# Designing a minibinder against a Gamasina dihydrodiol dehydrogenase

The surface this binder covers is built around an exposed helix of the target, which carries polar and basic side chains at one end and leucines at the other. Beside it lie the start of another helix and a proline-containing loop. The target is trans-1,2-dihydrobenzene-1,2-diol dehydrogenase from Gamasina, possibly just one domain of it, and the binder is a 93-residue miniprotein.

Target sequence: MQSMALLMFTSLMVSTRWGIISAGKISHDFVTCLRSLRDHEVVVVAAMNVTNARKFALLHKIEKVLDNYDDMAKQDNIDIVYCGSLNPQHYTVVKHLLENGKPVLCEKPLTMCLEHTEELVKIARKNKTFLMEAIWSRFLPVYDELQKRHSEIGEIHSVEASFGLAEIGGVDRVTKPELGGSSLLDIGIYVIHFAQLIFKDVYPSEIRAVGEITPDGVDVQTCISLKYPSGKLASLTTSVLADLPCEATVFGSKGKIKVHKPFWCPDSIEVNGKTETFPYPATIGPCNYVNSSGLRYEAIHVRDCLNNGLAESPILPLEATLNMARIMQSCLDQMGAKLKI

Starting binder: MRAKFTERERELLEQLNEAVNAYLDSGEDNTEEIRETLREFVQEARESGNEYARNALGNFDDDEELDAEQSLIFAILIFYYSDDPEVSRFFGF

Co-folded model of the target and the binder:
Amino acid sequence: MQSMALLMFTSLMVSTRWGIISAGKISHDFVTCLRSLRDHEVVVVAAMNVTNARKFALLHKIEKVLDNYDDMAKQDNIDIVYCGSLNPQHYTVVKHLLENGKPVLCEKPLTMCLEHTEELVKIARKNKTFLMEAIWSRFLPVYDELQKRHSEIGEIHSVEASFGLAEIGGVDRVTKPELGGSSLLDIGIYVIHFAQLIFKDVYPSEIRAVGEITPDGVDVQTCISLKYPSGKLASLTTSVLADLPCEATVFGSKGKIKVHKPFWCPDSIEVNGKTETFPYPATIGPCNYVNSSGLRYEAIHVRDCLNNGLAESPILPLEATLNMARIMQSCLDQMGAKLKI
Amino acid sequence: MRAKFTERERELLEQLNEAVNAYLDSGEDNTEEIRETLREFVQEARESGNEYARNALGNFDDDEELDAEQSLIFAILIFYYSDDPEVSRFFGF
């Protein structure tokens, strides 16, 4: 009886209708995931170059294209906007959407600086309009398993994580200040997120960062030490100049949990030396980035939030995003980075 | 990041992008040009042994007949999967 009633309820639910900002590679991967889901559909795409929007729409069978981002706020047949544009565009695009009451899932980093993130959070809360930063790692099956099993290693005392890929140092969106370049904002966000996930989004009592800054003011590698009020520690490293292990480890009083490369989108977890795998579902087509099939989990979560009338995620609440931005801003300030805001 | 395509391959991809843009933006009746440029690109990629281009093309055979929609879709897919920075700049990524 209960199972039949639930099945009838889910069969009556209407699809979540997405508008897409930017026809870039991450938007392609995200829409490929959405098209694998029964109860999600993409109804409109916007790009500054309308030809790119037409290409994207042809590829993904999207009925409507827009030649500017502002008109997304005028669409009355969407439930949520996905923003996959370049880092410097996030603040202005998201602000306009929130001011017009449009729910937003915005790619990380939410903005280029703490002040802009604080402003967006204020607008979202004032207007009771859903906003979530697309830190997809938090919704992945491996991290759900980690949360279930951390007691098997006793009391958690420290974490370690690294994200470093030398080939990224040649990528303009990561290194050119006019395109929003920053290794910390692009990939370092994931090592900080790992520590914040493990330590329950508590703000650290001490933040120490040293790093390498280009002549243009862009950070390209960073070592970070975090101390939490409980005395727990995080040792975090990021680089676009060197290949790092790209693993993350939780150290407890009775053992350890290791998340193997790629730790930001893992398909396995090692608990006290024993490995369990969590393969991602197949996509309906190829994707640009490793394990992009996992982007489906944040999309499913957003639908759940919207269907329950929530203004923010209970799993990645806006206060967690604020603490992430506060930690990143402290690190950038200590290193003397001069990012173009 | 190092270029993944030869100079000739990039020239063909630039021609292909221009032809696709003309088709999409102005409705130009140029689907045969798109097919011919795509076939020439496939031939160049196979002769050069370009592993990236082979992976993007899958099991495409030179002798297979592509219709206009297949040719457009395949042309668009090439540059979504490219890691070549000069190709990416042509398409605005």

The structures are all computed, and each statement about binding is a prediction drawn from a modeled interface, not a measurement.

At the start, the binder's helix 1 lies against the target's Thr51, Arg54 and Lys55. Helix 4 covers the target's Leu58 and Leu59 and reaches its Lys25, His28 and Pro286, while helix 5 and a short C-terminal tail sit alongside. Every swap is made in the binder and compared with the baseline, meaning the best design so far.

## The end of helix 4 and the tail

Trial 1 is Y80N, and the predicted effect is strongly negative. The binder's Tyr80, in helix 4, hydrogen-bonds to the backbone of the target's Ala23 and rests against its Lys25, His28, Phe56 and Leu59. With asparagine, the model finds no reliable way to place the binder. A short amide can make hydrogen bonds, but it probably lacks the reach and the broad face needed to fill this space.

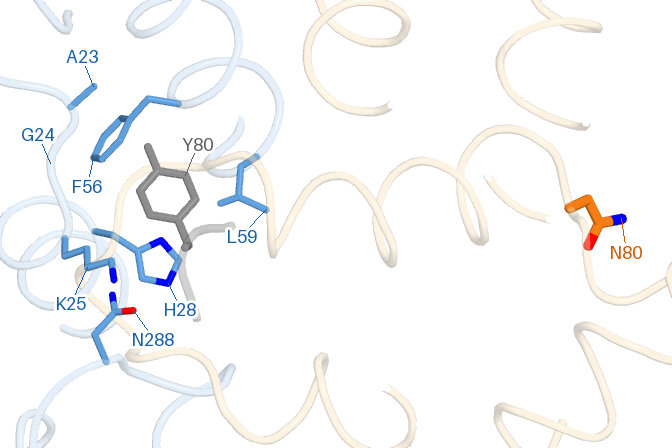
Y80N laid onto the earlier design's pose near the target's Ala23, Lys25, His28, Phe56 and Leu59, with the old side chain in gray, the new one in orange and target residues in blue. Only one of the repeated predictions is pictured each time, with dashes for its possible hydrogen bonds; the text follows the consensus of the predictions, so the two can differ.

With F91E in trial 2, the predicted effect is neutral. Phe91, in the binder's tail, only grazes the target's Asn52 and Lys55. Glutamate forms a hydrogen bond to Asn52 through its backbone, but no salt bridge to the nearby lysine appears. The ring seems dispensable, and the starting design remains the baseline.

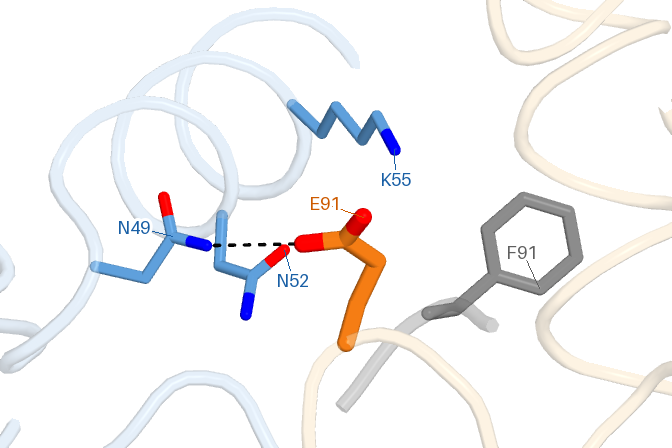
F91E beside the target's Asn49, Asn52 and Lys55.

Trial 3, S82D, is expected to give a much weaker binder. Ser82 sits in the loop after helix 4, where its backbone hydrogen-bonds to the target's Lys25. An acid near a lysine sounds attractive, yet the variant has no trustworthy docked position. Aspartate may disturb the loop or put a charge where it cannot be accommodated, though the contacts do not settle this.

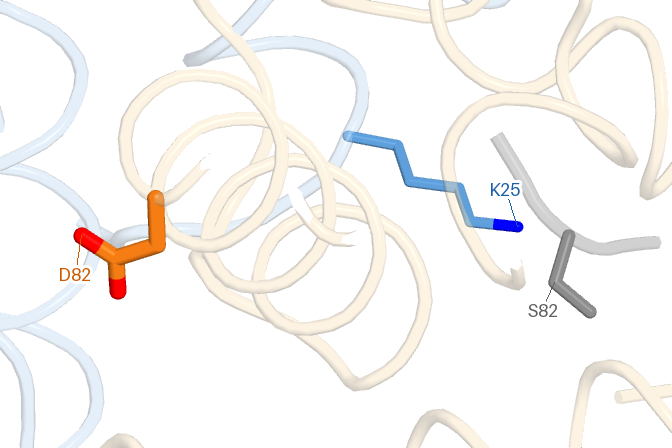
S82D laid onto the earlier design's pose next to the target's Lys25.

In trial 4 the swap is F91N, and the predicted effect is positive. Like the phenylalanine before it, Asn91 makes only glancing contact, here with the target's Ala23, Asn52 and Lys55. The clearer changes are elsewhere in the binder: the backbone of Phe90 gains a hydrogen bond to the target's Lys55, while Ser82 loses its bond to Lys25. Asparagine may let the tail settle differently. Simply removing the ring is unlikely to be the whole explanation, since glutamate brought no gain. F91N joins the baseline.

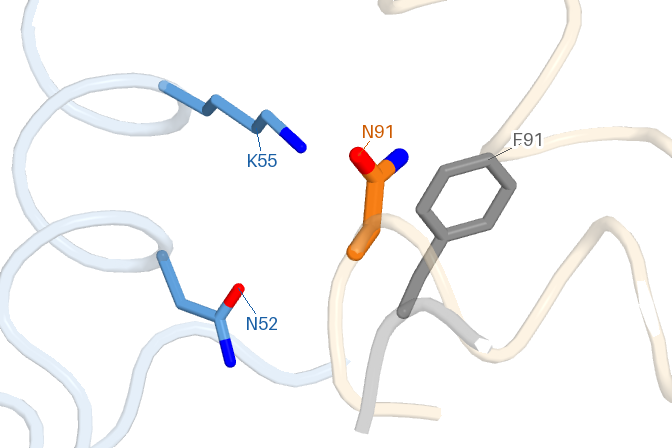
F91N beside the target's Asn52 and Lys55.

L77R, in trial 5, leaves predicted binding about where it was. Leu77 of helix 4 lies against the target's Leu59, and arginine keeps just a light touch. This looks like a peripheral contact, where a long side chain could turn its charge toward solvent. The baseline keeps leucine.

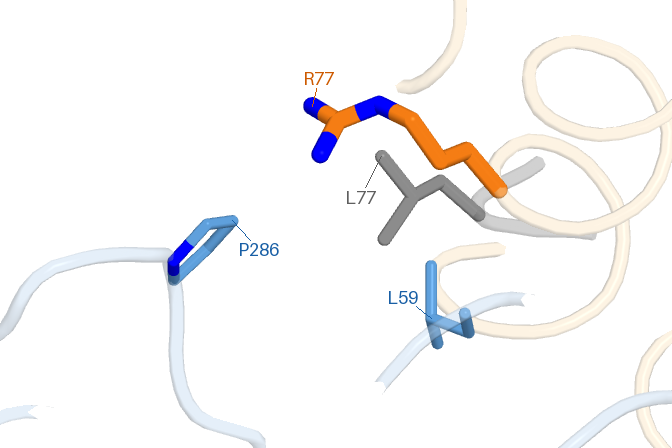
L77R near the target's Leu59 and Pro286.

## Along the target's Thr51–Leu59 helix

For L24Y in trial 6, the predicted effect is sharply negative. The binder's Leu24, in helix 1, nestles against the target's Arg54 and Lys55, whose long carbon stems offer a nonpolar surface despite their charged tips. With tyrosine, no convincing complex emerges. The larger, rigid ring probably fits poorly where leucine lies snugly.

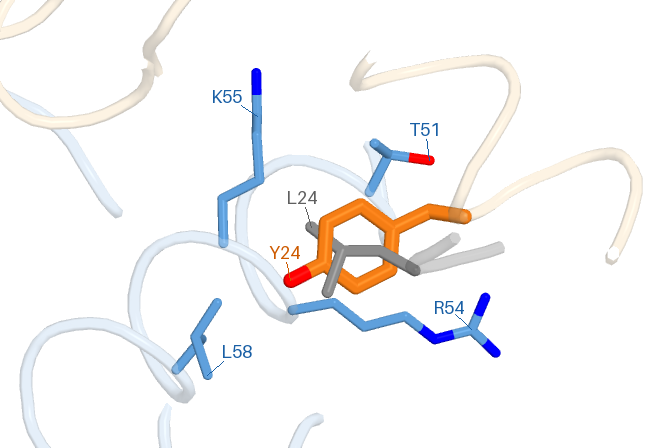
L24Y among the target's Thr51, Arg54, Lys55 and Leu58.

The F90Q variant of trial 7 is expected to be a weaker binder. Phe90, in helix 5, reaches the target's Lys55 through a backbone hydrogen bond, whereas Gln90 holds no lasting contact with the target. The binder also shifts, and its Phe93 comes away from the target's Gly24. Because glutamine has the same backbone atoms, the ring's role is probably indirect, perhaps holding this end of the binder in shape.

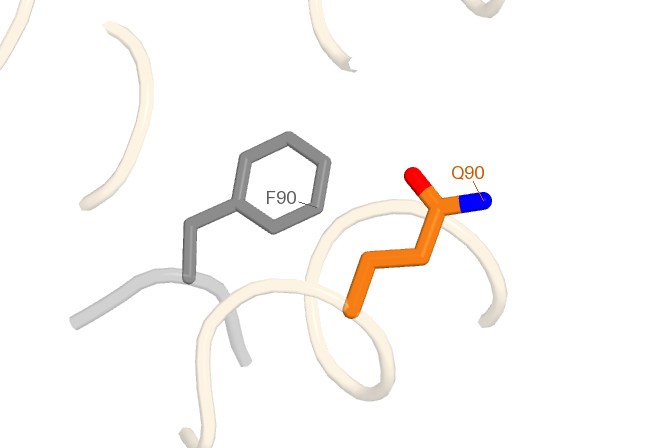
F90Q with the old binder laid onto the new pose, and no target residue close enough to be drawn.

Trial 8 makes I73G, with a negative predicted effect. Both the helix 4 isoleucine and the glycine replacing it just brush the target's Leu59, so the contacts do not explain the loss. Glycine favors helices poorly and has no side chain to support its neighbors, which could loosen helix 4.

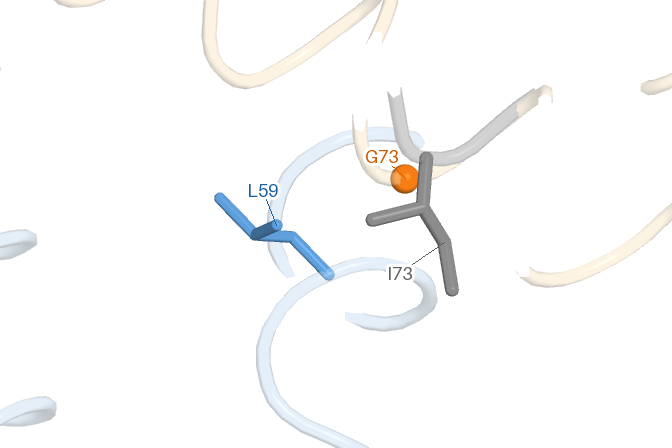
I73G next to the target's Leu59.

N21Y follows in trial 9 and is expected to make a far weaker binder. Asn21 of helix 1 sits against the target's Thr51 and hydrogen-bonds to its Lys55. The tyrosine variant cannot be docked with any certainty. A compact amide seems well matched to this close polar contact, while tyrosine brings more bulk and places its hydroxyl much farther out.

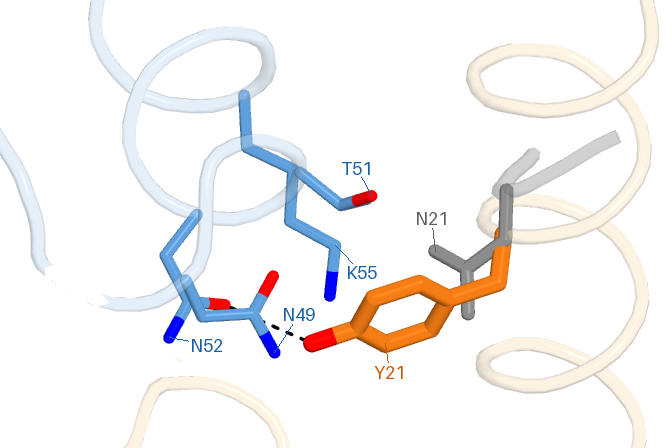
N21Y near the target's Asn49, Thr51, Asn52 and Lys55.

The predicted effect of D25Y, trial 10, is heavily negative. The binder's Asp25, a turn further along helix 1, forms a salt bridge with the target's Arg54 and both touches and hydrogen-bonds to Thr51. Tyrosine leaves the binder without a dependable placement. It removes the charge that complements arginine and adds a large ring, and either could be responsible.

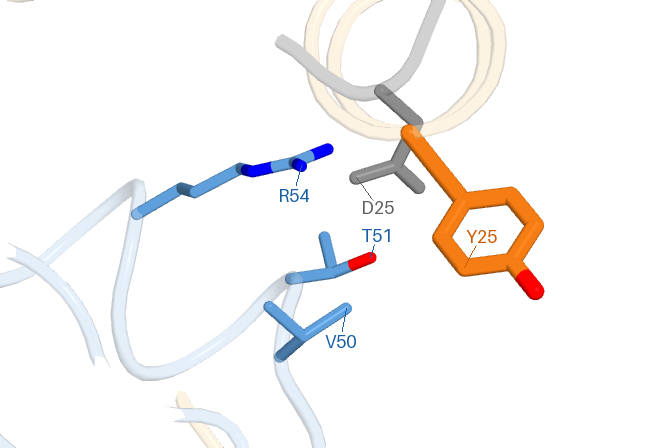
D25Y beside the target's Val50, Thr51 and Arg54.

Trial 11 tests L72A, which is expected to be neither a stronger nor a weaker binder. Leu72 of helix 4 leans on the target's Leu58, which alanine scarcely reaches. However, the binder's Glu69 and Ile73 now pack against Leu58 and plausibly make up the difference. The swap is not kept.

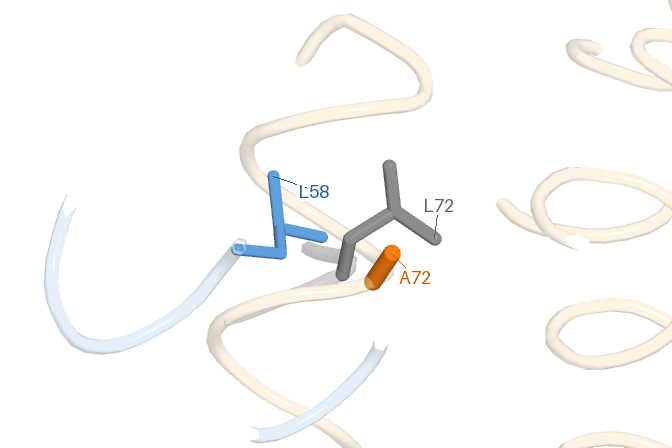
L72A next to the target's Leu58.

With L24Q in trial 12, the design is expected to be a much weaker binder. Gln24 still lies against the target's Arg54 and Lys55, as leucine does, and even adds a hydrogen bond to the Arg54 backbone. That bond may not repay the cost of taking a polar amide out of water. Together with the tyrosine result, this suggests that position 24 needs both leucine's modest size and its nonpolar character.

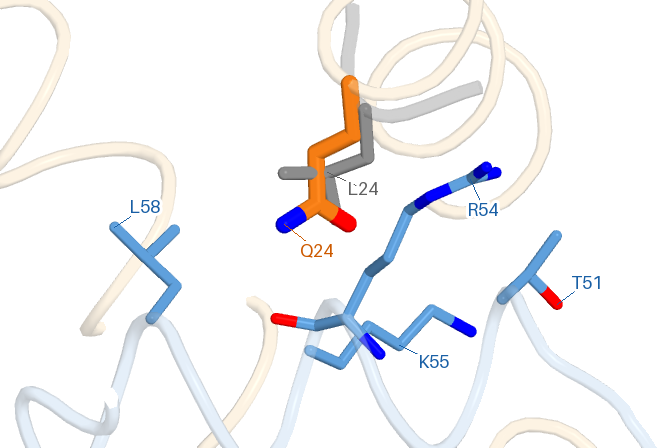
L24Q among the target's Thr51, Arg54, Lys55 and Leu58.

Trial 13 is I76A, and its predicted effect is severely negative. In the baseline, Ile76 of helix 4 presses on the target's Lys55. Once it is trimmed to alanine, the model no longer arrives at a credible binding arrangement. A gap here is probably harder for neighbors to fill than the one left at position 72.

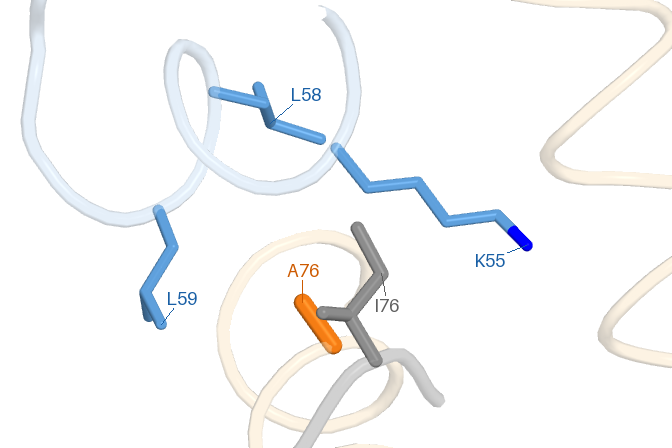
I76A facing the target's Lys55, Leu58 and Leu59.

F90W, in trial 14, has no clear predicted effect. The backbone hydrogen bond from position 90 to the target's Lys55 disappears, and tryptophan only skims Asn52 and Lys55. Meanwhile, the binder's Ser82 recovers its backbone bond to Lys25, which may compensate. Since tryptophan is tolerated and glutamine is not, a bulky aromatic group appears to suit this position. Phe90 stays in the baseline.

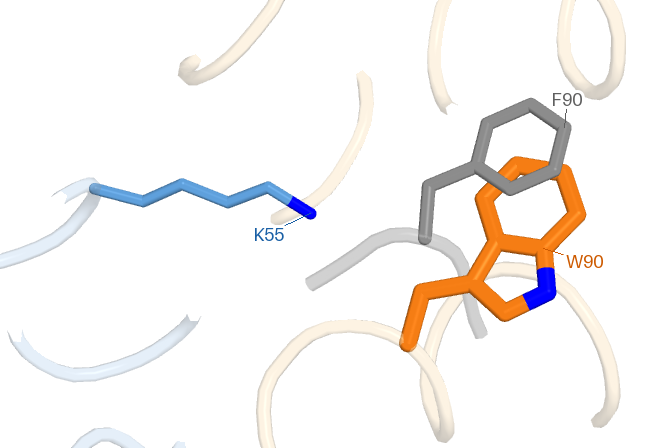
F90W near the target's Lys55.

Trial 15 introduces D25F, and a far weaker binder is expected. Phenylalanine can reproduce neither Asp25's salt bridge to the target's Arg54 nor its hydrogen bond to Thr51, and the binder's placement again becomes uncertain. Rings with and without a hydroxyl fare similarly, which points to a preference for a small acid, although size and charge have not been tested separately.

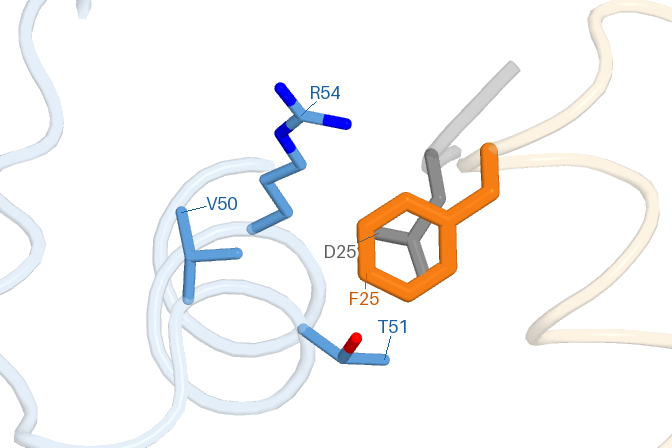
D25F beside the target's Val50, Thr51 and Arg54.

## Where the binder meets the target's loops

In trial 16, Y81M is expected to produce a stronger binder. In the baseline, Tyr81 of helix 4 touches the target's Pro286 and hydrogen-bonds to its backbone. Methionine gives up that bond but lies along Pro286, Cys287 and Asn288. The binder's Leu77 also reaches Pro286, and Ser82 regains its backbone bond to Lys25. A flexible, nonpolar side chain may follow this loop better than a rigid ring does. Y81M is carried forward alongside F91N.

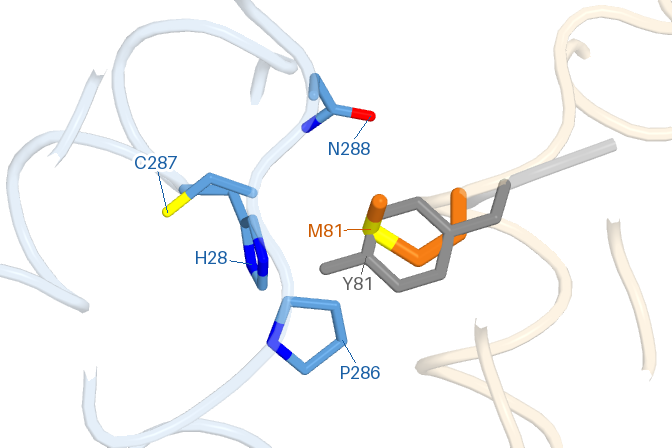
Y81M near the target's His28, Pro286, Cys287 and Asn288.

Trial 17 makes F93Y, and the predicted effect is positive. Phe93, the binder's C-terminal residue, rests on the target's Gly24 and Lys25. Tyrosine lies against the target's Ser85 and Leu86 instead, and its backbone hydrogen-bonds to Tyr69 and to the backbone of Met48. The binder's Gly92 also forms a backbone-to-backbone bond with the target's Ala23, and Tyr80 gains contact with Lys25. These new hydrogen bonds do not involve the added hydroxyl, so the benefit probably comes from the tail finding a different seat. F93Y is kept.

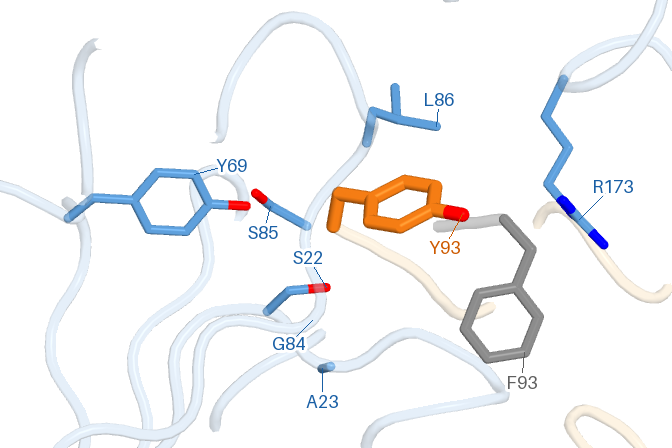
F93Y with the old binder laid onto the new pose, near the target's Ala23, Tyr69, Ser85 and Leu86.

## The resulting complex

The best design overall is Y81M/F91N/F93Y. It is expected to be a much stronger binder than the starting design, and its interface is modeled with confidence.

Final binder: MRAKFTERERELLEQLNEAVNAYLDSGEDNTEEIRETLREFVQEARESGNEYARNALGNFDDDEELDAEQSLIFAILIFYMSDDPEVSRFNGY

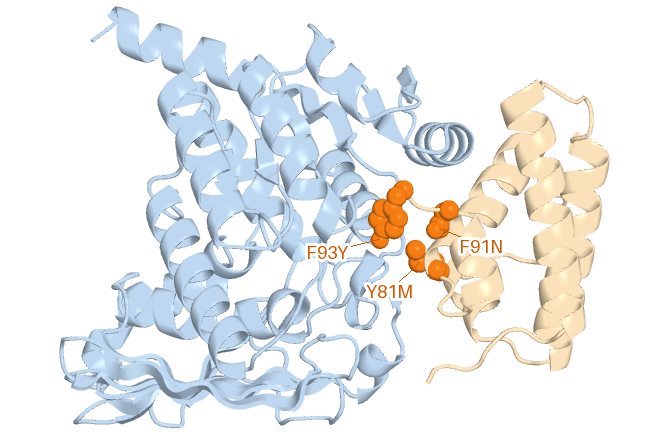
The whole final complex, with the target in pale blue, the binder in pale orange and the side chains that differ from the start as orange spheres.

## What this target wants from a binder

The predictions favor a close fit around the target's Thr51, Arg54 and Lys55. On the binder's helix 1, that means a small amide at 21, leucine at 24 and an acid at 25. On helix 4, they favor a substantial hydrophobic side chain at 76 and tyrosine at 80, which spans the target's Ala23, His28 and Leu59. The binder's Asn17 and Val20 also contact Lys55, but neither was varied.

Around that core, the predictions prefer flexible methionine at 81 against the target's Pro286 loop, serine at 82 and an aromatic residue at 90. In the tail, they favor asparagine at 91 and tyrosine at 93, with the binder's backbone supplying the hydrogen bonds. Positions 72 and 77 each tolerate the substitution tried there.

The changes to avoid, by these predictions, are aromatic rings at 21, 24 or 25, glutamine at 24 or 90, glycine at 73, aspartate at 82, and shortening the side chain at 76 or 80. An extra hydrogen bond is not enough on its own, and the modeled gains come where a swap also lets neighboring binder residues meet the target.